User: What surface does this minibinder cover on its target, a DUF2274 domain-containing protein from Rhizobium?

Target: MFSDQGKGPPPKGPMDPELLEIIYKNVEMVHKAARLKTPPHKLAVIAAEMYNELLGRVVDVRDRAIVEAVIPILGNELRKRLLEATSEPGSGKRSAS

Starting binder: SLEEIRRTLRRIYRAVYRASIEELRRFAREAERVLKRLRREMDEADARGEKDNRELFILFMQFLILLQTIRQRIRALLRRRRRRRGRSRRSA

Backbone model:
Amino acid sequence: MFSDQGKGPPPKGPMDPELLEIIYKNVEMVHKAARLKTPPHKLAVIAAEMYNELLGRVVDVRDRAIVEAVIPILGNELRKRLLEATSEPGSGKRSAS
Amino acid sequence: SLEEIRRTLRRIYRAVYRASIEELRRFAREAERVLKRLRREMDEADARGEKDNRELFILFMQFLILLQTIRQRIRALLRRRRRRRGRSRRSA
Repeated sequence: MFSDQGKGPPPKGPMDPELLEIIYKNVEMVHKAARLKTPPHKLAVIAAEMYNELLGRVVDVRDRAIVEAVIPILGNELRKRLLEATSEPGSGKRSAS
Repeated sequence: SLEEIRRTLRRIYRAVYRASIEELRRFAREAERVLKRLRREMDEADARGEKDNRELFILFMQFLILLQTIRQRIRALLRRRRRRRGRSRRSA
């Protein structure tokens, strides 16, 4: 018995689960590339923060072309912050750039 | 259950844009309780070796974003109250 979740993604709001999954995977990949063993709940917090950064930079998150172009940029900025945090495995709240 | 948590998310999200400050504070406390529960469930799933529980992670992120939305709405409503009373209140 399948769930009734086939309604498609809501095209508005910060609650788009498909977009959140994309952001989470980006954050996860960045941390894995940095060889950090960050617990999943901390990755989720970082992903939520990146989503809020996206909302602050993109007026309309329904613009998928812009959103999809911005997410990798934010991921690269995260990677740089992780490296600047003296190459430690932390979430990088030591140095805000 | 996760379905109950999803229903809570939808209910609060629909109400957040027209809720009073008191309702918003109640929603924030409710969202915080759900976040603590979800974190414990994610930790328990990890301990069982179920490290890839995407449904929990997405719900956790959704409630984090909801909580930020609630807090932003409270700030906006408080600013509107201060602006309407700006002269006599002198609040910091």

Model: It covers a mostly helical face of the target, where Leu20, Tyr24, Ala44, Val45, Ala48 and Tyr51 form a largely nonpolar patch. Around it lie Pro14 and Met15 in a loop, along with Pro17, Glu21, Lys25, Pro40 and His41. The binder lays its third helix across the patch, while its first helix meets the loop and its second meets His41. All structures and binding outcomes here are computed, not measured. Each candidate is compared with its parent, the best design so far.

User: Does Asp43→Thr with Ile58→Thr weaken or strengthen the association?

Model: It weakens it greatly, by prediction. In the parent, Ile58 on the third helix rests against target Pro17, and Asp43 on the second grazes target His41. The candidate cannot be placed reliably. Smaller, more polar threonine may cover the proline ring poorly, but the two changes are not separated.

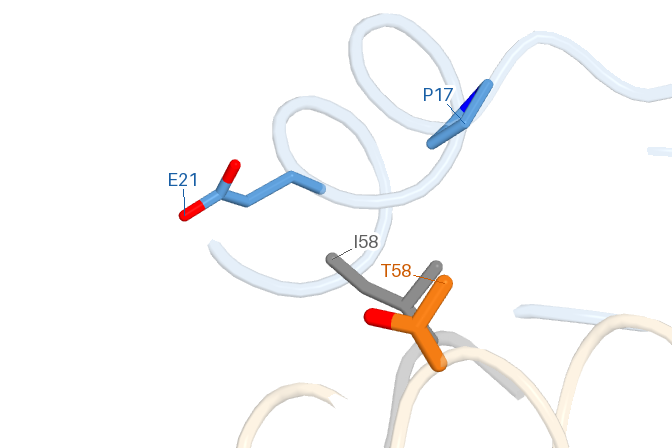
Ile58→Thr beside target Pro17 and Glu21, with the old side chain gray, the new one orange and target residues blue. In every panel, a dashed line is a polar contact in that particular model; some don't hold up in repeat predictions, and the text doesn't count them.

User: Is the candidate with Arg14→Asn and Glu22→Arg the better binder?

Model: Yes, it is predicted better, and it becomes the parent. Neither position, on the first and second helices respectively, holds a lasting target contact before or after, so the contacts do not explain the gain.

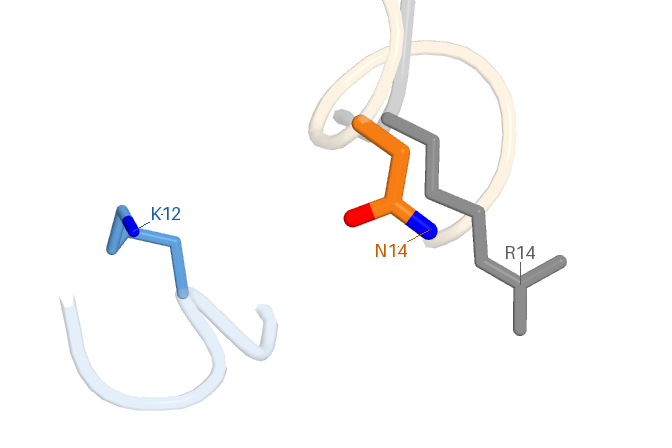
Arg14→Asn, shown with target Lys12.

User: What verdict would you give Asp43→Ala with Ile58→Lys?

Model: Very unfavourable; predicted binding falls steeply. Ile58's contact with target Pro17 and Asp43's slight touch on target His41 give way to an uncertain placement. Burying a charged lysine against proline could be costly, though the alanine may contribute too.

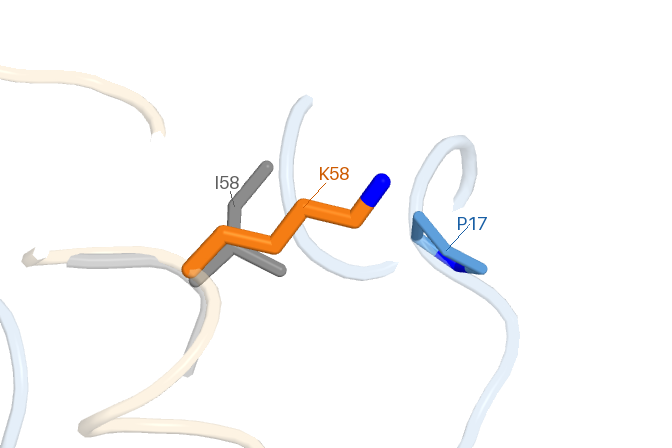
Ile58→Lys near target Pro17, with the candidate laid onto the parent's pose.

User: Were the binder to carry Arg39→Gly, how would it fare?

Model: Likely worse than the parent. Arg39, on the second helix, lies against target His41, which glycine hardly reaches. Binder Asp43 gains packing and a hydrogen bond with that histidine, apparently too little to compensate. Glycine may also loosen the helix.

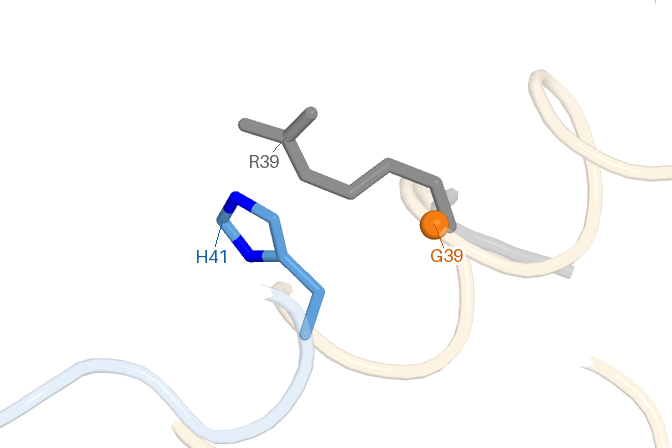
Arg39→Gly beside target His41.

User: Tell me whether Arg39→Gly together with Asp46→Tyr improves affinity.

Model: No, predicted affinity drops. On the second helix, Tyr46 reaches target Pro40, where aspartate had no regular partner. However, position 39 loses target His41, and binder Tyr13 loses target Pro14. The new ring contact seems insufficient to rescue a design carrying the glycine.

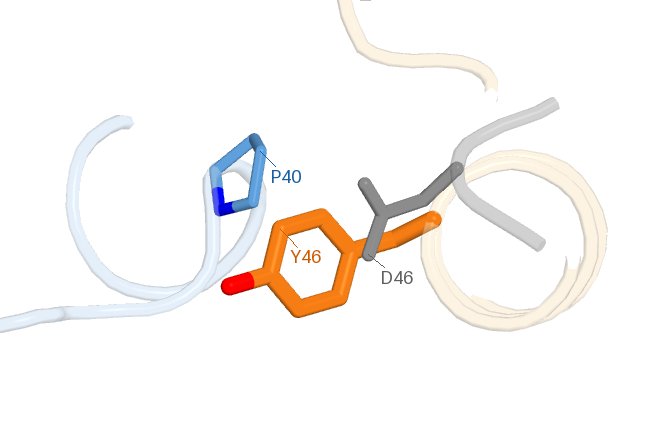
Asp46→Tyr beside target Pro40.

User: Does Gln62→Leu weaken or strengthen the association?

Model: It is predicted to weaken it severely. Gln62, on the third helix, sits against target Met15 and Leu20 and hydrogen-bonds to the Met15 backbone. With leucine, no dependable pose emerges. Leucine is similar in size but lacks the amide, suggesting that this spot needs a polar partner for the target's loop backbone.

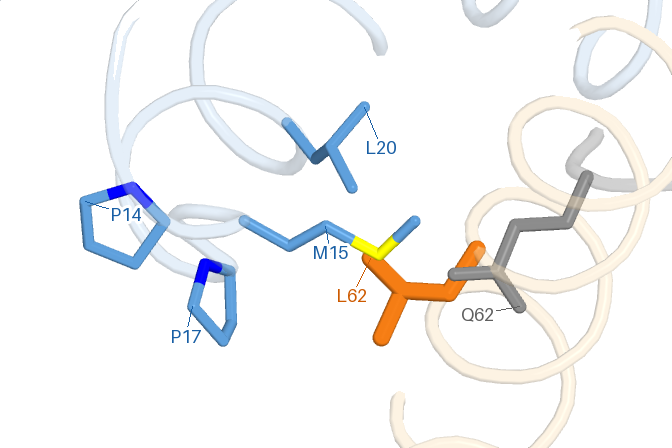
Gln62→Leu among target Pro14, Met15, Pro17 and Leu20.

User: Does Arg39→Asn with Gln68→Thr make a better binder?

Model: No, it is predicted to be far worse. Gln68, on the third helix, hydrogen-bonds to target Asn52, while threonine only brushes it. Asn39 likewise keeps little of arginine's contact with target His41. Both replacements are polar but probably too short, and their shares of the loss are unknown.

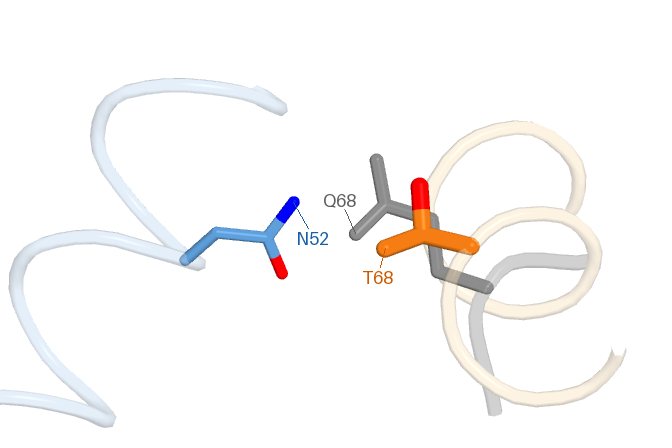
Gln68→Thr beside target Asn52.

User: What is your verdict on Ile58→Trp?

Model: Strongly unfavourable; computed binding goes far down. Isoleucine fits against target Pro17, whereas the tryptophan candidate finds no convincing placement. Hydrophobic character alone seems insufficient here, perhaps because the double ring is too bulky for the space.

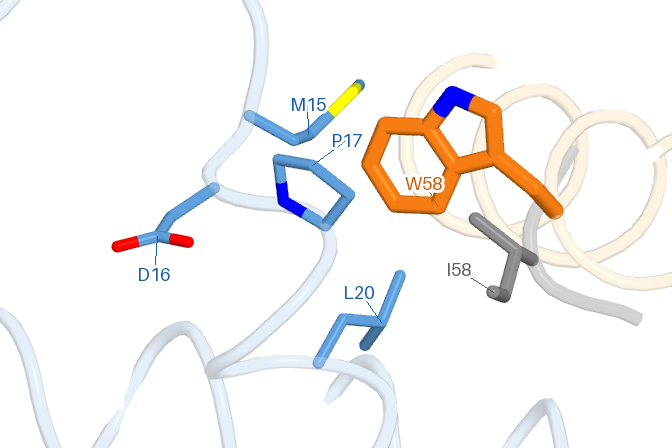
Ile58→Trp among target Met15, Asp16, Pro17 and Leu20.

User: How would the binder fare with Arg39→Phe and Gln68→Phe?

Model: Likely far worse than the parent. Arg39 had met target His41 and Gln68 had bonded to target Asn52, but now the whole pose is uncertain. A phenyl ring cannot replace that hydrogen bond, and either ring might crowd the interface.

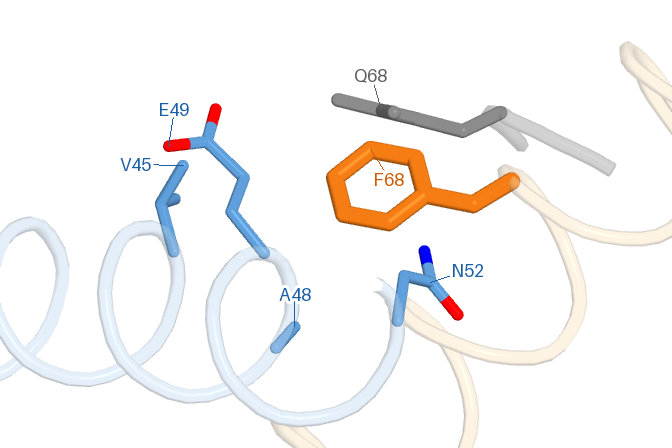
Gln68→Phe among target Val45, Ala48, Glu49 and Asn52.

User: Does Phe57→Met improve affinity?

Model: Yes, predicted affinity improves, and this candidate becomes the parent. Both side chains reach from the third helix to target Tyr24 and Pro40. With the partners unchanged, the reason is unclear, though flexible methionine may settle between them more easily than a rigid ring.

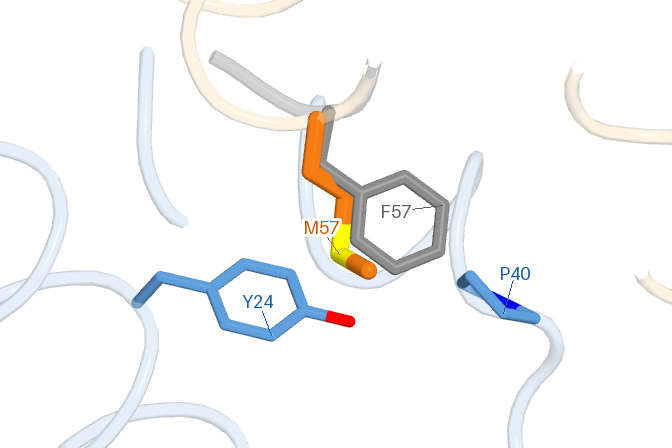
Phe57→Met with target Tyr24 and Pro40.

User: Does Tyr13→Arg with Asp43→Pro weaken or strengthen the association?

Model: It does neither in the predictions, so the parent stays. On the first helix, Tyr13 touches target Gly13, Pro14 and Met15; arginine keeps only Met15, which binder Leu66 now also meets. Pro43 gives up aspartate's faint touch on target His41. Tolerance of even proline here hints that the earlier losses involving Asp43 came mainly from changing Ile58.

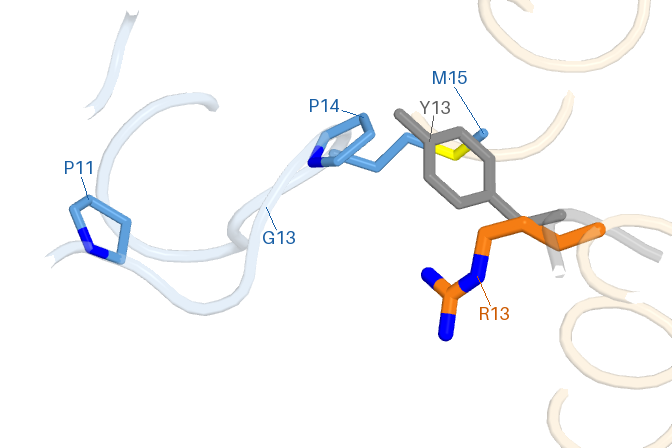
Tyr13→Arg near target Pro11, Gly13, Pro14 and Met15.

User: Is the candidate with Asp46→Tyr and Met57→Val the better binder?

Model: Yes, it is predicted better, and both changes carry forward. Unlike aspartate, Tyr46 lies against target Pro39 and Pro40, and aromatic faces generally suit proline rings. Val57 keeps target Tyr24 but gives up Pro40, so the two changes may complement each other, though neither can take the credit alone. Elsewhere, binder Arg54 gains a salt bridge to target Glu28, and binder Ile58 now also meets target Leu20 and Glu21. Binder Gln62 loses its bond to the target's Met15 backbone.

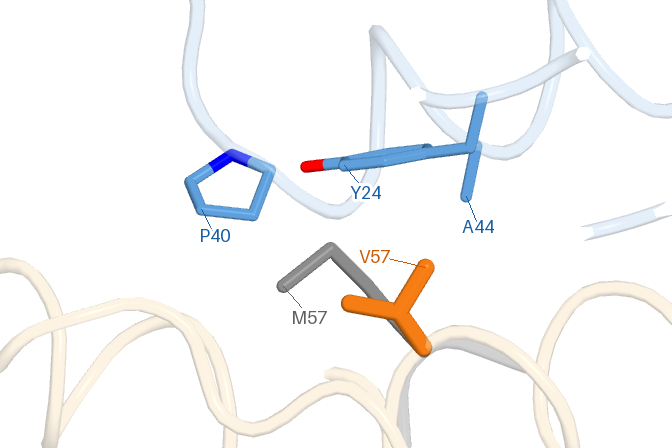
Met57→Val with target Tyr24, Pro40 and Ala44.

User: What verdict would you give Gln62→Leu with Leu64→Ala?

Model: Very unfavourable; modelled binding drops sharply. In this parent, Gln62 touches target Leu20 and bonds to the target's Pro14 backbone. Leucine contacts target Met15 and Leu20 but cannot make that bond. On the same helix, Leu64 covers target Val45 and Ala48, while alanine just skims Ala48, and binder Phe60 picks up Val45. Gln62→Leu was already very damaging alone, so the alanine's own cost is uncertain.

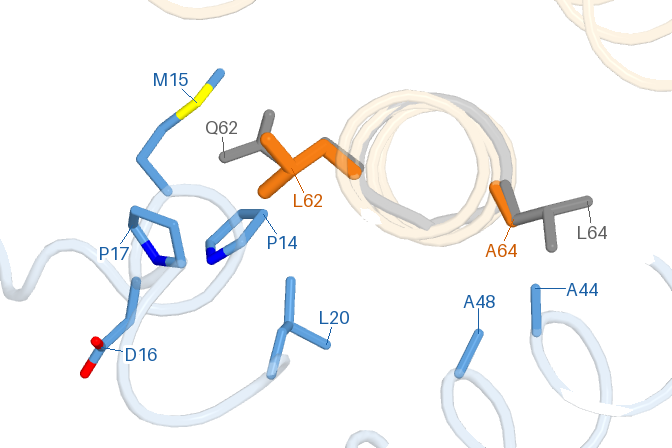
Gln62→Leu and Leu64→Ala with target Pro14, Met15, Leu20, Ala44 and Ala48.

User: Were the binder to carry Tyr46→Phe, how would it fare?

Model: Likely on par with the parent, which keeps its tyrosine. Either ring rests on target Pro39 and Pro40, and binder Arg54 adds packing against target Glu21. The hydroxyl appears dispensable.

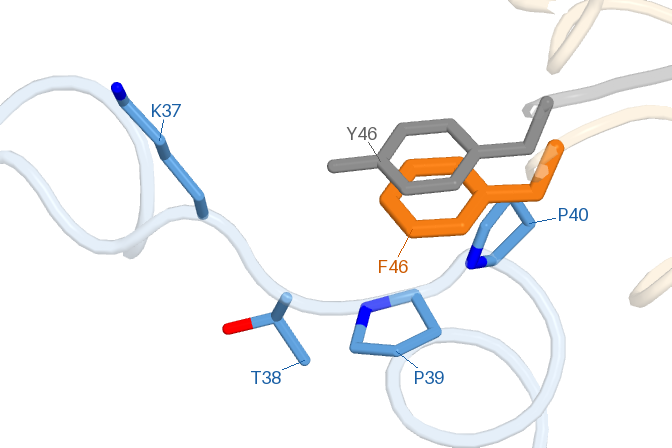
Tyr46→Phe beside target Lys37, Thr38, Pro39 and Pro40.

User: Tell me whether Arg54→Ile with Leu66→Ile improves affinity.

Model: No, predicted affinity is steady, and neither third-helix change is kept. Arg54 forms salt bridges with target Glu21 and Glu28 and lies along target Tyr24 and Lys25. Isoleucine has only packing, against Glu21 and Tyr24. Losing the bridges may be offset by removing a positive charge from beside Lys25. Position 66 goes from no lasting contact to grazing target Pro14.

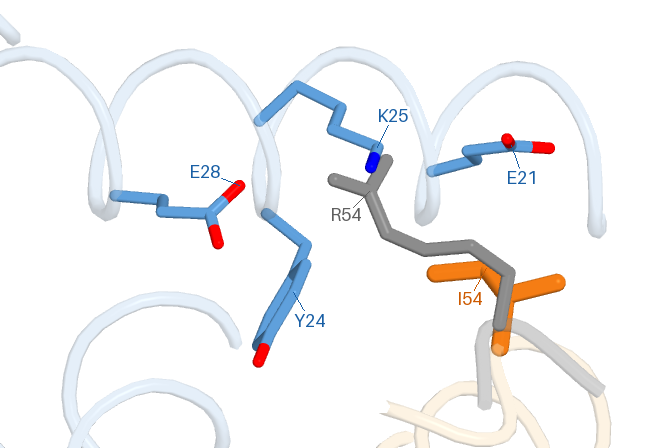
Arg54→Ile among target Glu21, Tyr24, Lys25 and Glu28.

User: Does Gly86→Ala weaken or strengthen the association?

Model: Neither, as modelled, so glycine stays. This loop position has no consistent target contact with either residue. Binder Tyr17 gains a contact with target Pro10, without evident benefit.

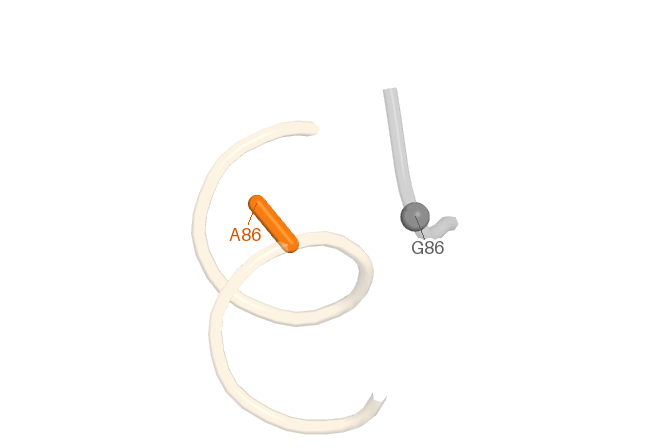
Gly86→Ala, with the parent laid onto the new pose and no target residue near enough to draw.

User: Does Tyr13→Met with Arg54→Tyr make a better binder?

Model: No, it is predicted comparable, and the parent stands. Met13 preserves the contact with target Met15. Tyr54 still lies along target Tyr24 and Lys25, and a hydrogen bond to target Glu28 replaces the salt bridges, again suggesting that charge is optional here. Binder Gln62 shifts its backbone bond from target Pro14 to Met15.

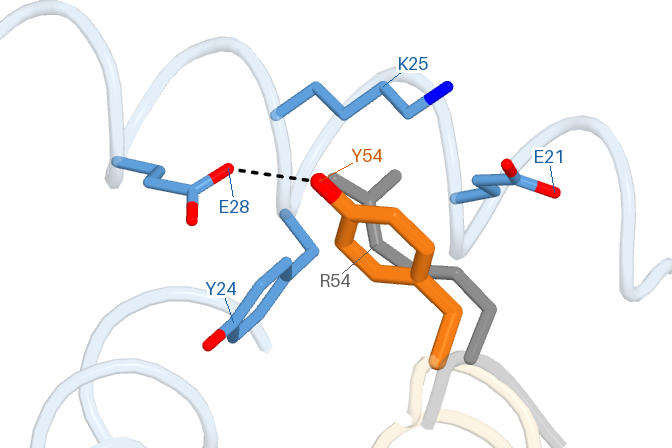
Arg54→Tyr among target Glu21, Tyr24, Lys25 and Glu28.

User: What is your verdict on Tyr17→Trp with Arg80→Glu?

Model: Neutral; predicted binding is flat, and neither is adopted. In a binder loop, Tyr17 lightly brushes target Phe2, whereas tryptophan leans on target Pro10. Position 80, on the third helix, holds no lasting contact with either charge. Binder Gln62 again swaps the target's Pro14 backbone for that of Met15. Reaching toward the target's N-terminus seems to add little.

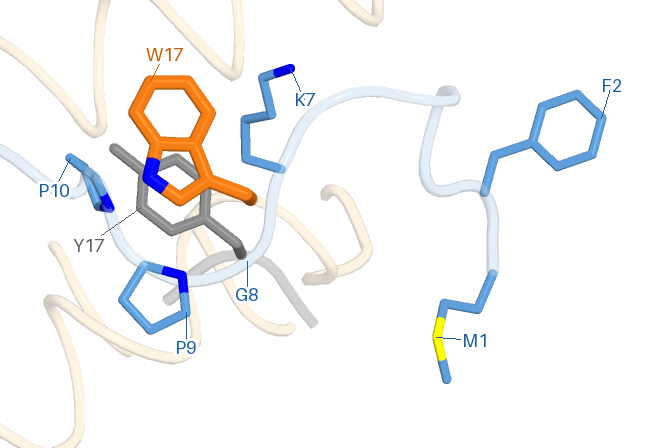
Tyr17→Trp near target Met1, Phe2, Lys7, Gly8, Pro9 and Pro10.

User: Which design comes out best overall?

Model: The one carrying Arg14→Asn, Glu22→Arg, Asp46→Tyr and Phe57→Val, the last reached by way of methionine. It is predicted to bind far better than the start, and its interface is modelled with confidence.

Final binder: SLEEIRRTLRRIYNAVYRASIRELRRFAREAERVLKRLRREMDEAYARGEKDNRELVILFMQFLILLQTIRQRIRALLRRRRRRRGRSRRSA

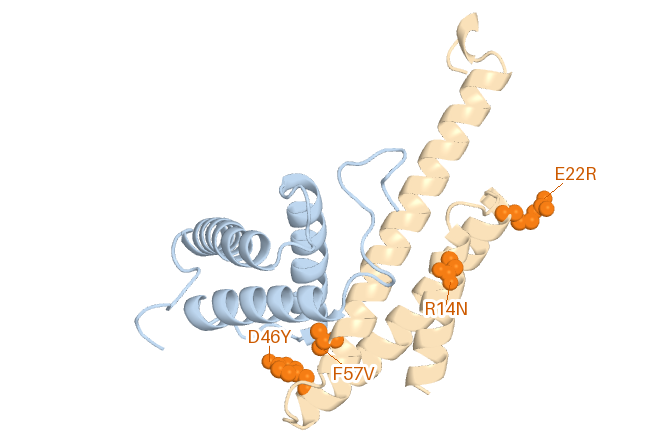
The whole final complex, with the target pale blue, the binder pale orange and side chains that differ from the start as orange spheres.

User: What does this target want from a binder?

Model: The predictions favour a nonpolar helix face with well-placed amides at its edges. Binder Val57, Ile58, Phe60, Met61, Leu64 and Ile65 cover the target's patch around Leu20, Tyr24, Ala44 and Ala48, although positions 60, 61 and 65 are never varied. Isoleucine is preferred at 58, against target Pro17. At 57, methionine beats phenylalanine, and valine paired with Tyr46 does better still. Binder Gln62 bonds to the target's loop backbone, and Gln68 to target Asn52, with the evidence for Gln68 resting on paired changes.

On the second helix, the predictions favour keeping Arg39 against target His41, and accept either tyrosine or phenylalanine at 46 over target Pro39 and Pro40. Binder positions 13, 17 and 54 appear more permissive.

They argue against leucine at 62, glycine at 39 and tryptophan at 58. Less directly, they also argue against a polar or charged residue at 58, shrinking Leu64, or giving up the amide at 68.